# Nanobody substitutions against molybdopterin oxidoreductase

The target, molybdopterin oxidoreductase: MTVEKIVCVLCPMGCKIKYRVEDGKIVSVQGNRCPRGLSYLEDELKEPKRIVPTSVKVVNGELPLVSVKTNRPIPKRLIPKFMQLIKQVQAEAPVKVGDVILKNVLDTGVDVIATRTVKRVNSA

The starting nanobody, numbered sequentially: QLQLVESGGGLVQAGGSMRLSCAASRNIRNYEMGWHRQAPGKQRELVAKIVGGWPRYADSVKGRFTISRDNTKNTVYLQMNSLKVEDTAVYYCAADSIRKPEKYWGQGTQVTVSS

Structure prediction before any mutation:
Amino acid sequence: MTVEKIVCVLCPMGCKIKYRVEDGKIVSVQGNRCPRGLSYLEDELKEPKRIVPTSVKVVNGELPLVSVKTNRPIPKRLIPKFMQLIKQVQAEAPVKVGDVILKNVLDTGVDVIATRTVKRVNSA
Amino acid sequence: QLQLVESGGGLVQAGGSMRLSCAASRNIRNYEMGWHRQAPGKQRELVAKIVGGWPRYADSVKGRFTISRDNTKNTVYLQMNSLKVEDTAVYYCAADSIRKPEKYWGQGTQVTVSS
Repeated sequence: MTVEKIVCVLCPMGCKIKYRVEDGKIVSVQGNRCPRGLSYLEDELKEPKRIVPTSVKVVNGELPLVSVKTNRPIPKRLIPKFMQLIKQVQAEAPVKVGDVILKNVLDTGVDVIATRTVKRVNSA
Repeated sequence: QLQLVESGGGLVQAGGSMRLSCAASRNIRNYEMGWHRQAPGKQRELVAKIVGGWPRYADSVKGRFTISRDNTKNTVYLQMNSLKVEDTAVYYCAADSIRKPEKYWGQGTQVTVSS
């Protein structure tokens, strides 16, 4: 039996959670200060999440692509579907840093936002 | 302004099939497209929606209905199979911008399933 550790990042407290897993079940938890710490642990053990950076095609832009990222982590299991979806998305120039490119991706409540600016071609 | 026009509704016997079409006045690439329905005396409910080739369905229609889109024709389809009397409703096409809080509705097309 091995005591495992994780840091809860849901609030500024940064609780260090010690836990033990037997037969795929959590059998002890220590260090969380609120129910959210337990929920965070359960979610992390079930389903790892990642912020996903990528590129989106730009129509009428000075550049053909704009860098983007998810504004919050999404489940790793959704990344293949996300990559397929995002390849079909196009942004009309101009695009500014922080612009929402795709809202509520895959019904996660997470948005895809631009991380750079792309000006419209021939706009001057 | 995006205009949506539904077609393909009508009368069909239970167990039958029907295909609805929704023609858009402009490019639909940057829209989540969907079908909703409203039966008499009930609230309008989501039937299916699709964004970037990823469909979602209400539990009541899963396995029987298929949503698809053709961006080159600016058209969205709803293939309805194994129709039931409870599928009787006015079916509305909707377009929800993937970037902006903009949503557009069609006028609706009646689907009537007889027993």

All structures and binding effects described here are predicted, not measured.

## 1. Gly53 to Ser

What happens when the nanobody's Gly53, whose backbone hydrogen-bonds to target Gln88 from CDR2, becomes Ser? Predicted affinity increases greatly, and this design becomes the baseline. Serine keeps the backbone bond and adds a side-chain bond to Gln88, probably anchoring the loop, although neighboring Gly52 loses its own bond there.

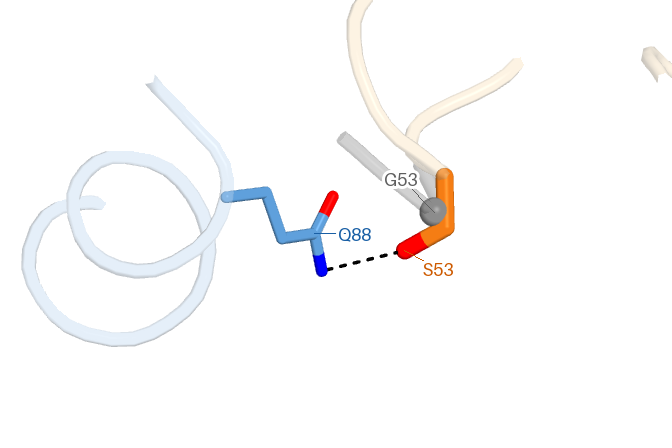
Gly53 to Ser beside target Gln88, with the old residue gray, the new one orange and target residues blue. Here and below, any dashes link polar atoms that lie close in one sampled model; the discussion ignores those that don't recur across predictions.

## 2. Arg29 to Ala

Arg29 in CDR1 rests against target Gln90, so how does Ala compare? Computed binding goes down. Alanine makes no lasting target contact, presumably because it is too short.

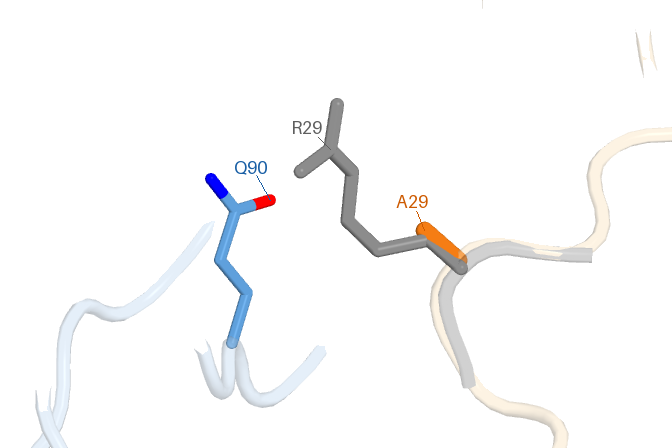
Arg29 to Ala near target Gln90.

## 3. Val51 to Gln and Lys100 to Tyr

Val51 in CDR2 touches target Leu85, while Lys100 in CDR3 bonds through its backbone to target Lys103. What do Gln and Tyr do in their places? Predicted affinity is higher, and both join the baseline. Gln51 touches target Leu85 and Val105 and hydrogen-bonds to the target backbone at Asn104 and Leu106. Tyr100 keeps the backbone bond, and neighboring Arg99 gains bonds to the backbone of target Glu92 and Pro94. Either substitution could be responsible.

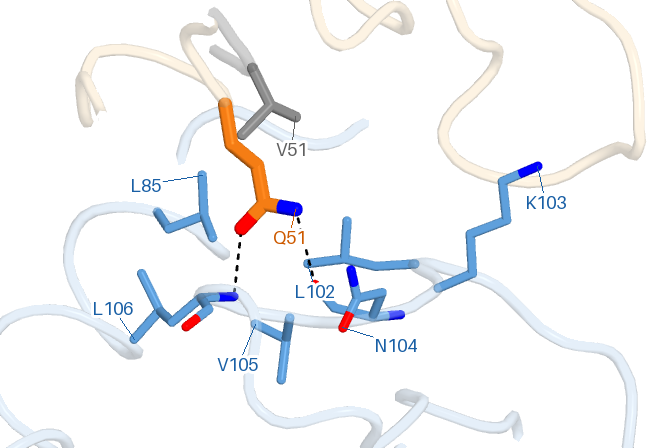
Val51 to Gln among target Leu85, Asn104, Val105 and Leu106.

## 4. Ile98 to Gln

Ile98 in CDR3 lies against target Val89 and Leu102 and pairs backbones with target Lys103. What if it becomes Gln? Predicted affinity is essentially unchanged, so Ile98 stays. Glutamine loses the Val89 contact but keeps the others, which may be enough.

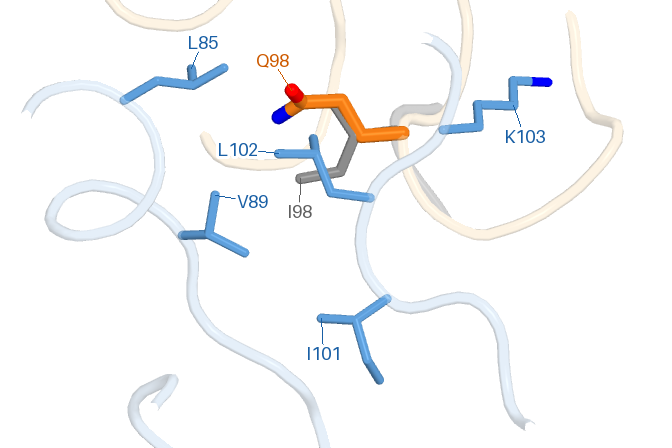
Ile98 to Gln near target Val89, Leu102 and Lys103.

## 5. Gln51 to Ile

How does Ile fare in place of Gln51, which touches target Leu85 and Val105 and bonds to the target backbone? The substitution is expected to hurt. Only the Leu85 contact survives, and the likely cost is the amide's hydrogen bonding, which a hydrocarbon cannot supply.

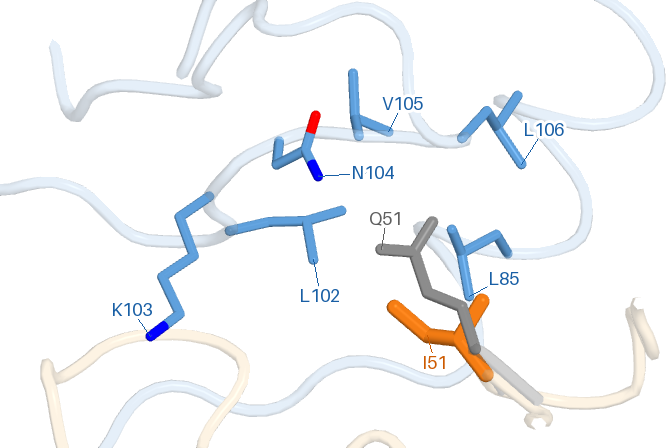
Gln51 to Ile beside target Leu85 and Leu102 through Leu106.

## 6. Tyr100 to Arg

Tyr100 holds target Lys103 through its backbone, so what follows a change to Arg? Predicted affinity decreases. That bond persists, but the nanobody's Arg99 loses its bond to target Pro94, suggesting an indirect effect on loop shape.

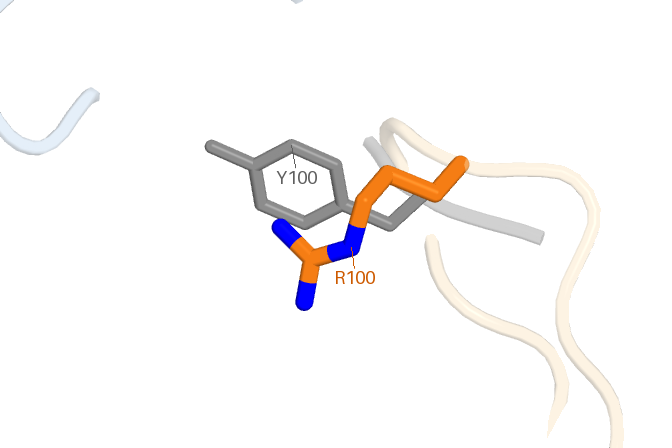
Tyr100 to Arg, with no target residue near enough to show.

## 7. Pro101 to Ile

What if Pro101, a CDR3 residue that only grazes target Lys103, becomes Ile? Computed binding holds about level, and the baseline keeps proline. Isoleucine's contact is just as faint, which probably explains the tolerance.

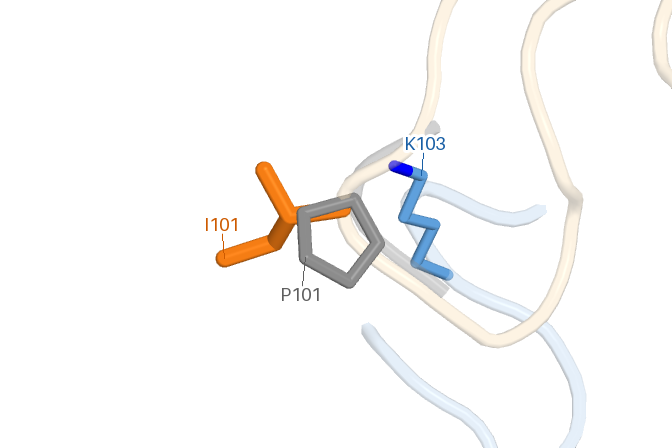
Pro101 to Ile near target Lys103.

## 8. Arg99 to Glu and Lys103 to Ser

In CDR3, Arg99 forms a salt bridge with target Asp99, leans on target Ile101 and bonds to the target backbone, while the nanobody's own Lys103 has no stable contact. What happens with Glu and Ser, respectively? Predicted affinity is far lower. Glu99 merely brushes target Val100 and Ile101, and Ser103 stays unengaged. Losing arginine's network and placing an acid near target Asp99 is the likely cause, though the substitutions are not tested separately.

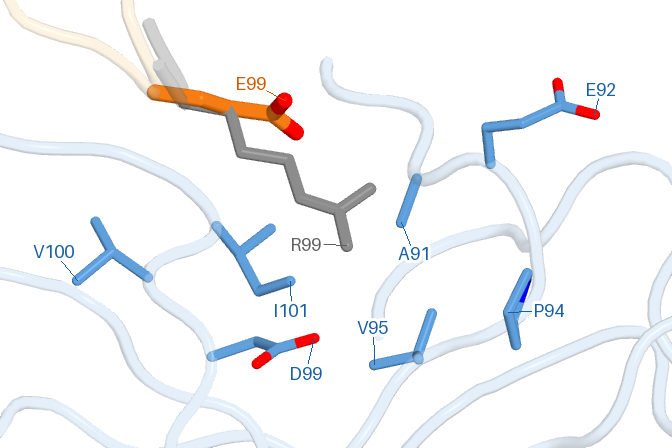
Arg99 to Glu near target Glu92, Pro94, Asp99 and Ile101.

## 9. Arg56 to Glu

Arg56 in CDR2 forms a salt bridge with target Asp107, so what does Glu do here? Computed binding goes down sharply. Two negative groups now sit close together, presumably turning attraction into repulsion.

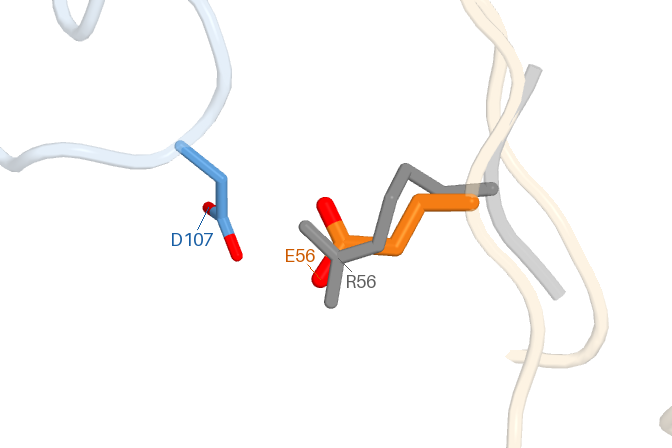
Arg56 to Glu beside target Asp107.

## 10. Gln51 to Arg

Gln51 bonds to the backbone of target Asn104 and Leu106. How does Arg, another hydrogen-bond donor, compare? Predicted affinity decreases steeply. Arginine bonds to the backbone of target Lys103 and Asn104 and trades target Leu85 and Val105 for Leu102. Its length and charge seem poorly suited to this spot.

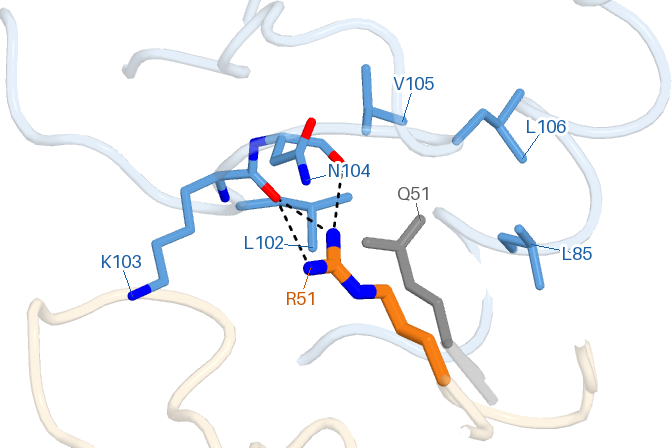
Gln51 to Arg near target Leu85 and Leu102 through Leu106.

## 11. Gln51 to Ala

What if Gln51, lying against target Leu85 and Val105, shrinks to Ala? This is expected to hurt badly. Alanine scarcely reaches Leu85, the amide's bonds vanish, and the nanobody's Tyr100 releases target Lys103. The site apparently needs filling as well as hydrogen bonding.

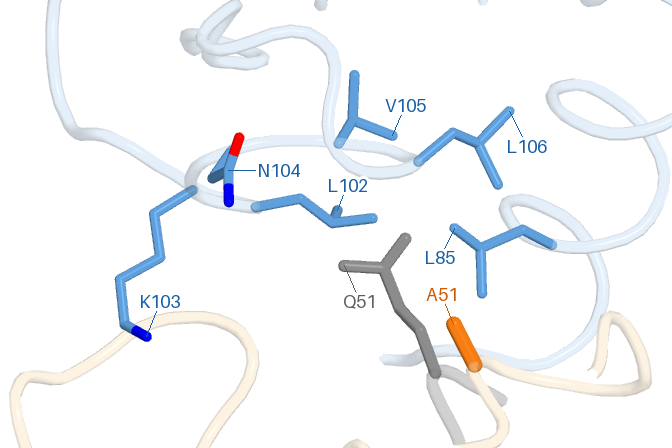
Gln51 to Ala among target Leu85, Asn104, Val105 and Leu106.

## 12. Gln51 to Trp and Trp54 to Tyr

Gln51 bonds to the target backbone, and Trp54, also in CDR2, covers target Lys81, Leu106 and Asp107. How do Trp51 and Tyr54 fare together? Predicted affinity is much lower. Trp51 meets target Leu85, Val89 and Leu102 without hydrogen bonds, while Tyr54 meets target Lys81, Leu85 and Leu106. Nonpolar contact may not repay the lost bonds, though either substitution could contribute.

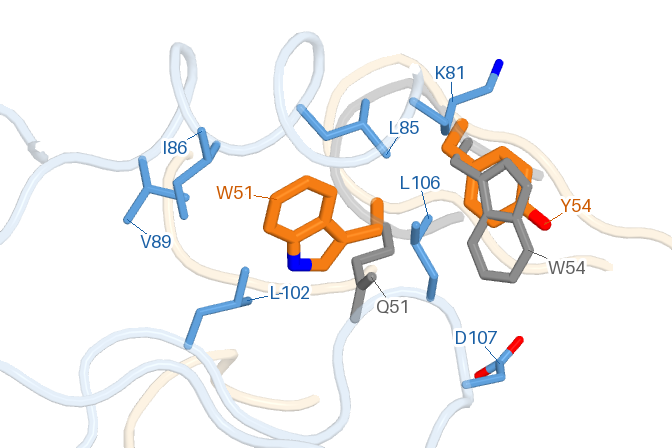
Gln51 to Trp and Trp54 to Tyr near target Lys81, Leu85, Val89, Leu102 and Leu106.

## 13. Ser53 to Asp and Pro101 to Gly

Ser53 bonds to target Gln88, and Pro101 skims target Lys103. What comes of making them Asp and Gly? Computed binding goes down. Asp53 keeps the Gln88 bonds and adds a salt bridge to target Lys81, but the nanobody's Tyr100 loses its backbone bond. Glycine may loosen CDR3, or aspartate may be costly to strip of water.

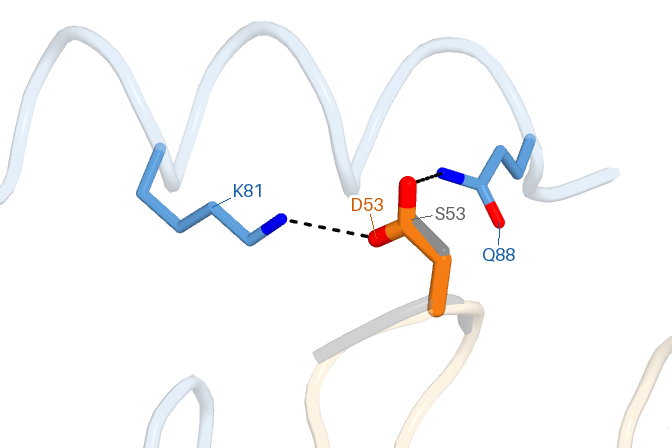
Ser53 to Asp with target Lys81 and Gln88.

## 14. Tyr100 to Glu

How does Glu serve in place of Tyr100, whose backbone bonds to target Lys103? Predicted affinity is lower. As with arginine, that bond remains while the nanobody's Arg99 loses its link to target Pro94. Tyrosine may support the loop better than either charge does, though its direct contacts do not show why.

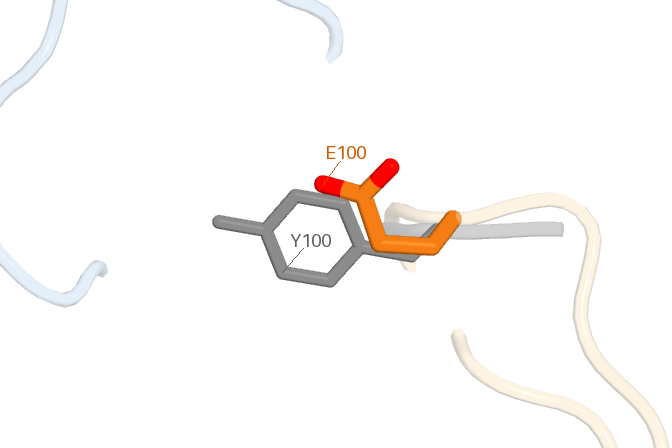
Tyr100 to Glu, with no target residue within drawing distance.

## 15. Trp54 to Ile and Arg99 to Phe

Trp54 spans target Lys81, Leu106 and Asp107, and Arg99 pairs with target Asp99. What if they become Ile and Phe? Predicted affinity decreases greatly. Ile54 touches target Gln84 and Leu106, while Phe99 retains only target Ile101. Losing arginine's polar bonds plausibly matters, but so might the smaller side chain at 54.

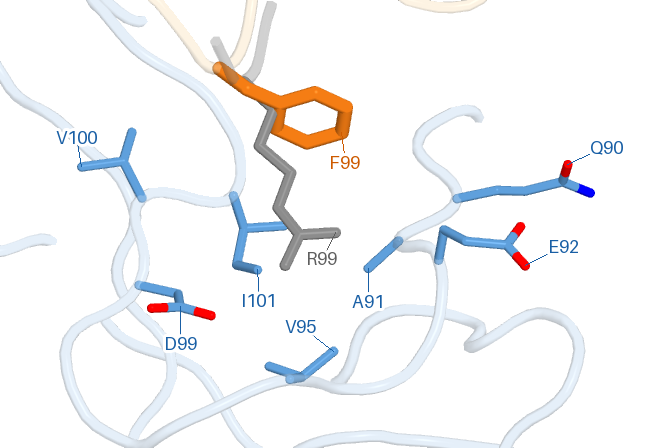
Arg99 to Phe near target Glu92, Asp99 and Ile101.

## 16. Gly52 to Leu

Gly52 in CDR2 makes only glancing contact with target Leu85 and Gln88, so what does Leu change? Computed binding goes up, and Leu52 enters the baseline. It nestles among target Leu85, Gln88, Val89 and Leu102, probably burying a largely hydrophobic patch that glycine leaves open.

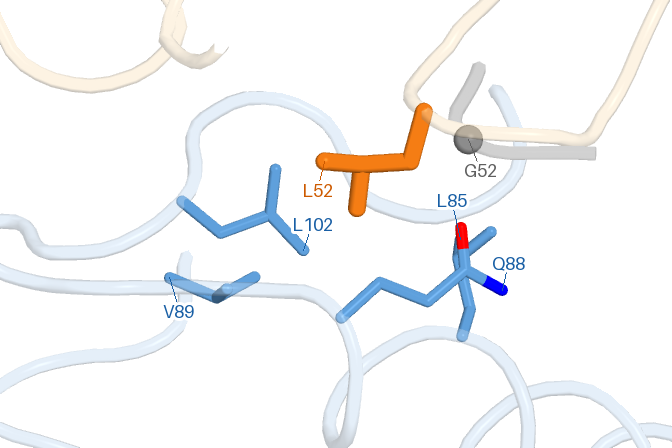
Gly52 to Leu among target Leu85, Gln88, Val89 and Leu102.

## 17. Leu52 to Phe

How does Phe compare with Leu52 against target Leu85, Gln88, Val89 and Leu102? The substitution is expected to hurt. Phenylalanine misses Leu102, and neighboring Gln51 loses touch with target Leu102 and Val105, suggesting that the rigid ring crowds the site.

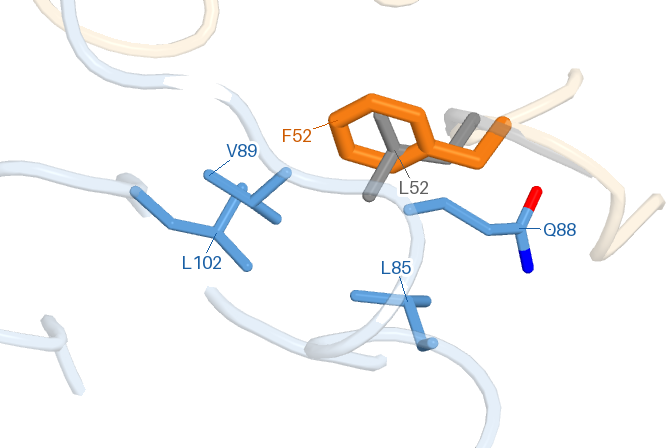
Leu52 to Phe beside target Leu85, Gln88, Val89 and Leu102.

## 18. Trp54 to Tyr and Pro101 to Asp

With Trp54 against target Lys81, Leu106 and Asp107, and Pro101 just reaching target Lys103, what do Tyr and Asp bring? Predicted affinity stays about the same, and the baseline stands. Tyr54 retains target Lys81 and Leu106, and Asp101 remains peripheral. Another aromatic ring seems adequate at 54, unless the substitutions offset each other.

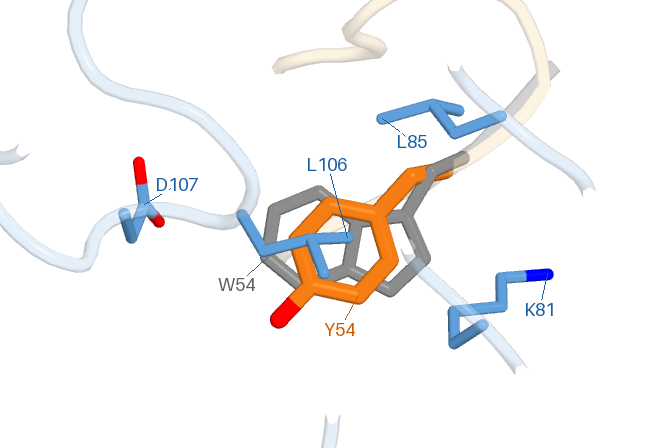
Trp54 to Tyr near target Lys81, Leu85, Leu106 and Asp107.

## 19. Ile98 to Gly

What happens when Ile98, which contacts target Val89 and Leu102 and pairs backbones with target Lys103, becomes Gly? Predicted affinity decreases. Glycine only grazes target Val100 and Lys103, and both it and neighboring Ser97 lose their backbone bonds to the latter. Since glutamine is tolerated here, a substantial side chain probably helps hold this stretch in place.

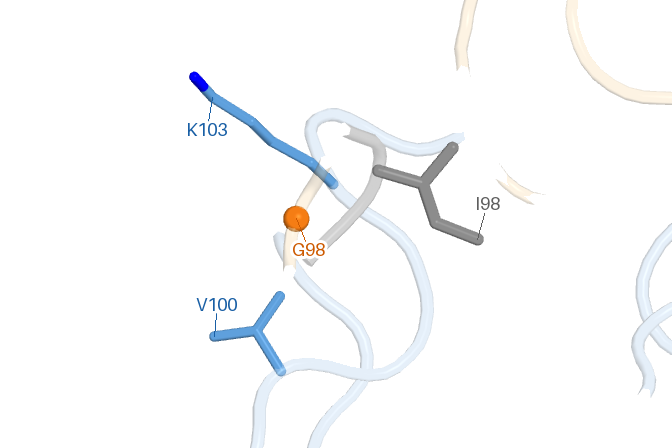
Ile98 to Gly near target Val100 and Lys103, with the old nanobody overlaid on the new pose.

## What this target wants from a binder

The best design is number 16, which carries Val51 to Gln, Gly52 to Leu, Gly53 to Ser and Lys100 to Tyr. Its predicted affinity is far higher than the starting nanobody's, and its interface is modelled with confidence.

Its sequence: QLQLVESGGGLVQAGGSMRLSCAASRNIRNYEMGWHRQAPGKQRELVAKIQLSWPRYADSVKGRFTISRDNTKNTVYLQMNSLKVEDTAVYYCAADSIRYPEKYWGQGTQVTVSS

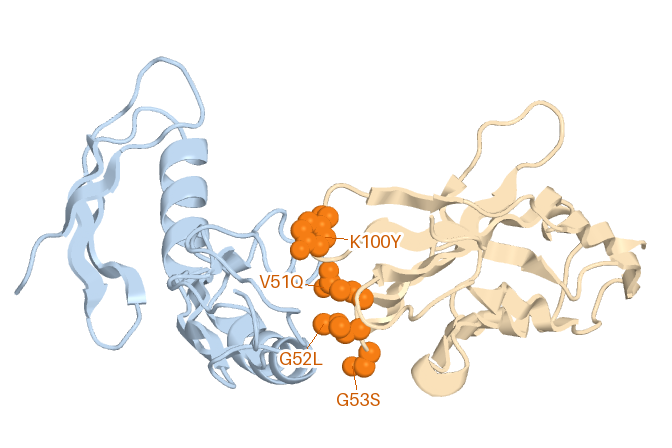
The final complex, with the target pale blue, the nanobody pale orange and side chains that differ from the start as orange spheres.

In CDR2, the predictions favor Gln51 to bond with the target backbone, Leu52 to cover the hydrophobic patch around target Leu85, Ser53 to bond with target Gln88, and probably an aromatic ring at 54. They favor positive charge opposite the target's acids, with Arg56 facing target Asp107 and Arg99 facing target Asp99. They also favor Arg29 reaching target Gln90, Tyr at 100, and a side chain at 98 large enough to meet target Leu102, while position 101 appears more permissive.

The predictions argue against acids at 56 or, probably, 99, and against charged residues at 100. They also disfavor glycine at 98, phenylalanine at 52, and replacing Gln51 with something small, purely nonpolar or bulky.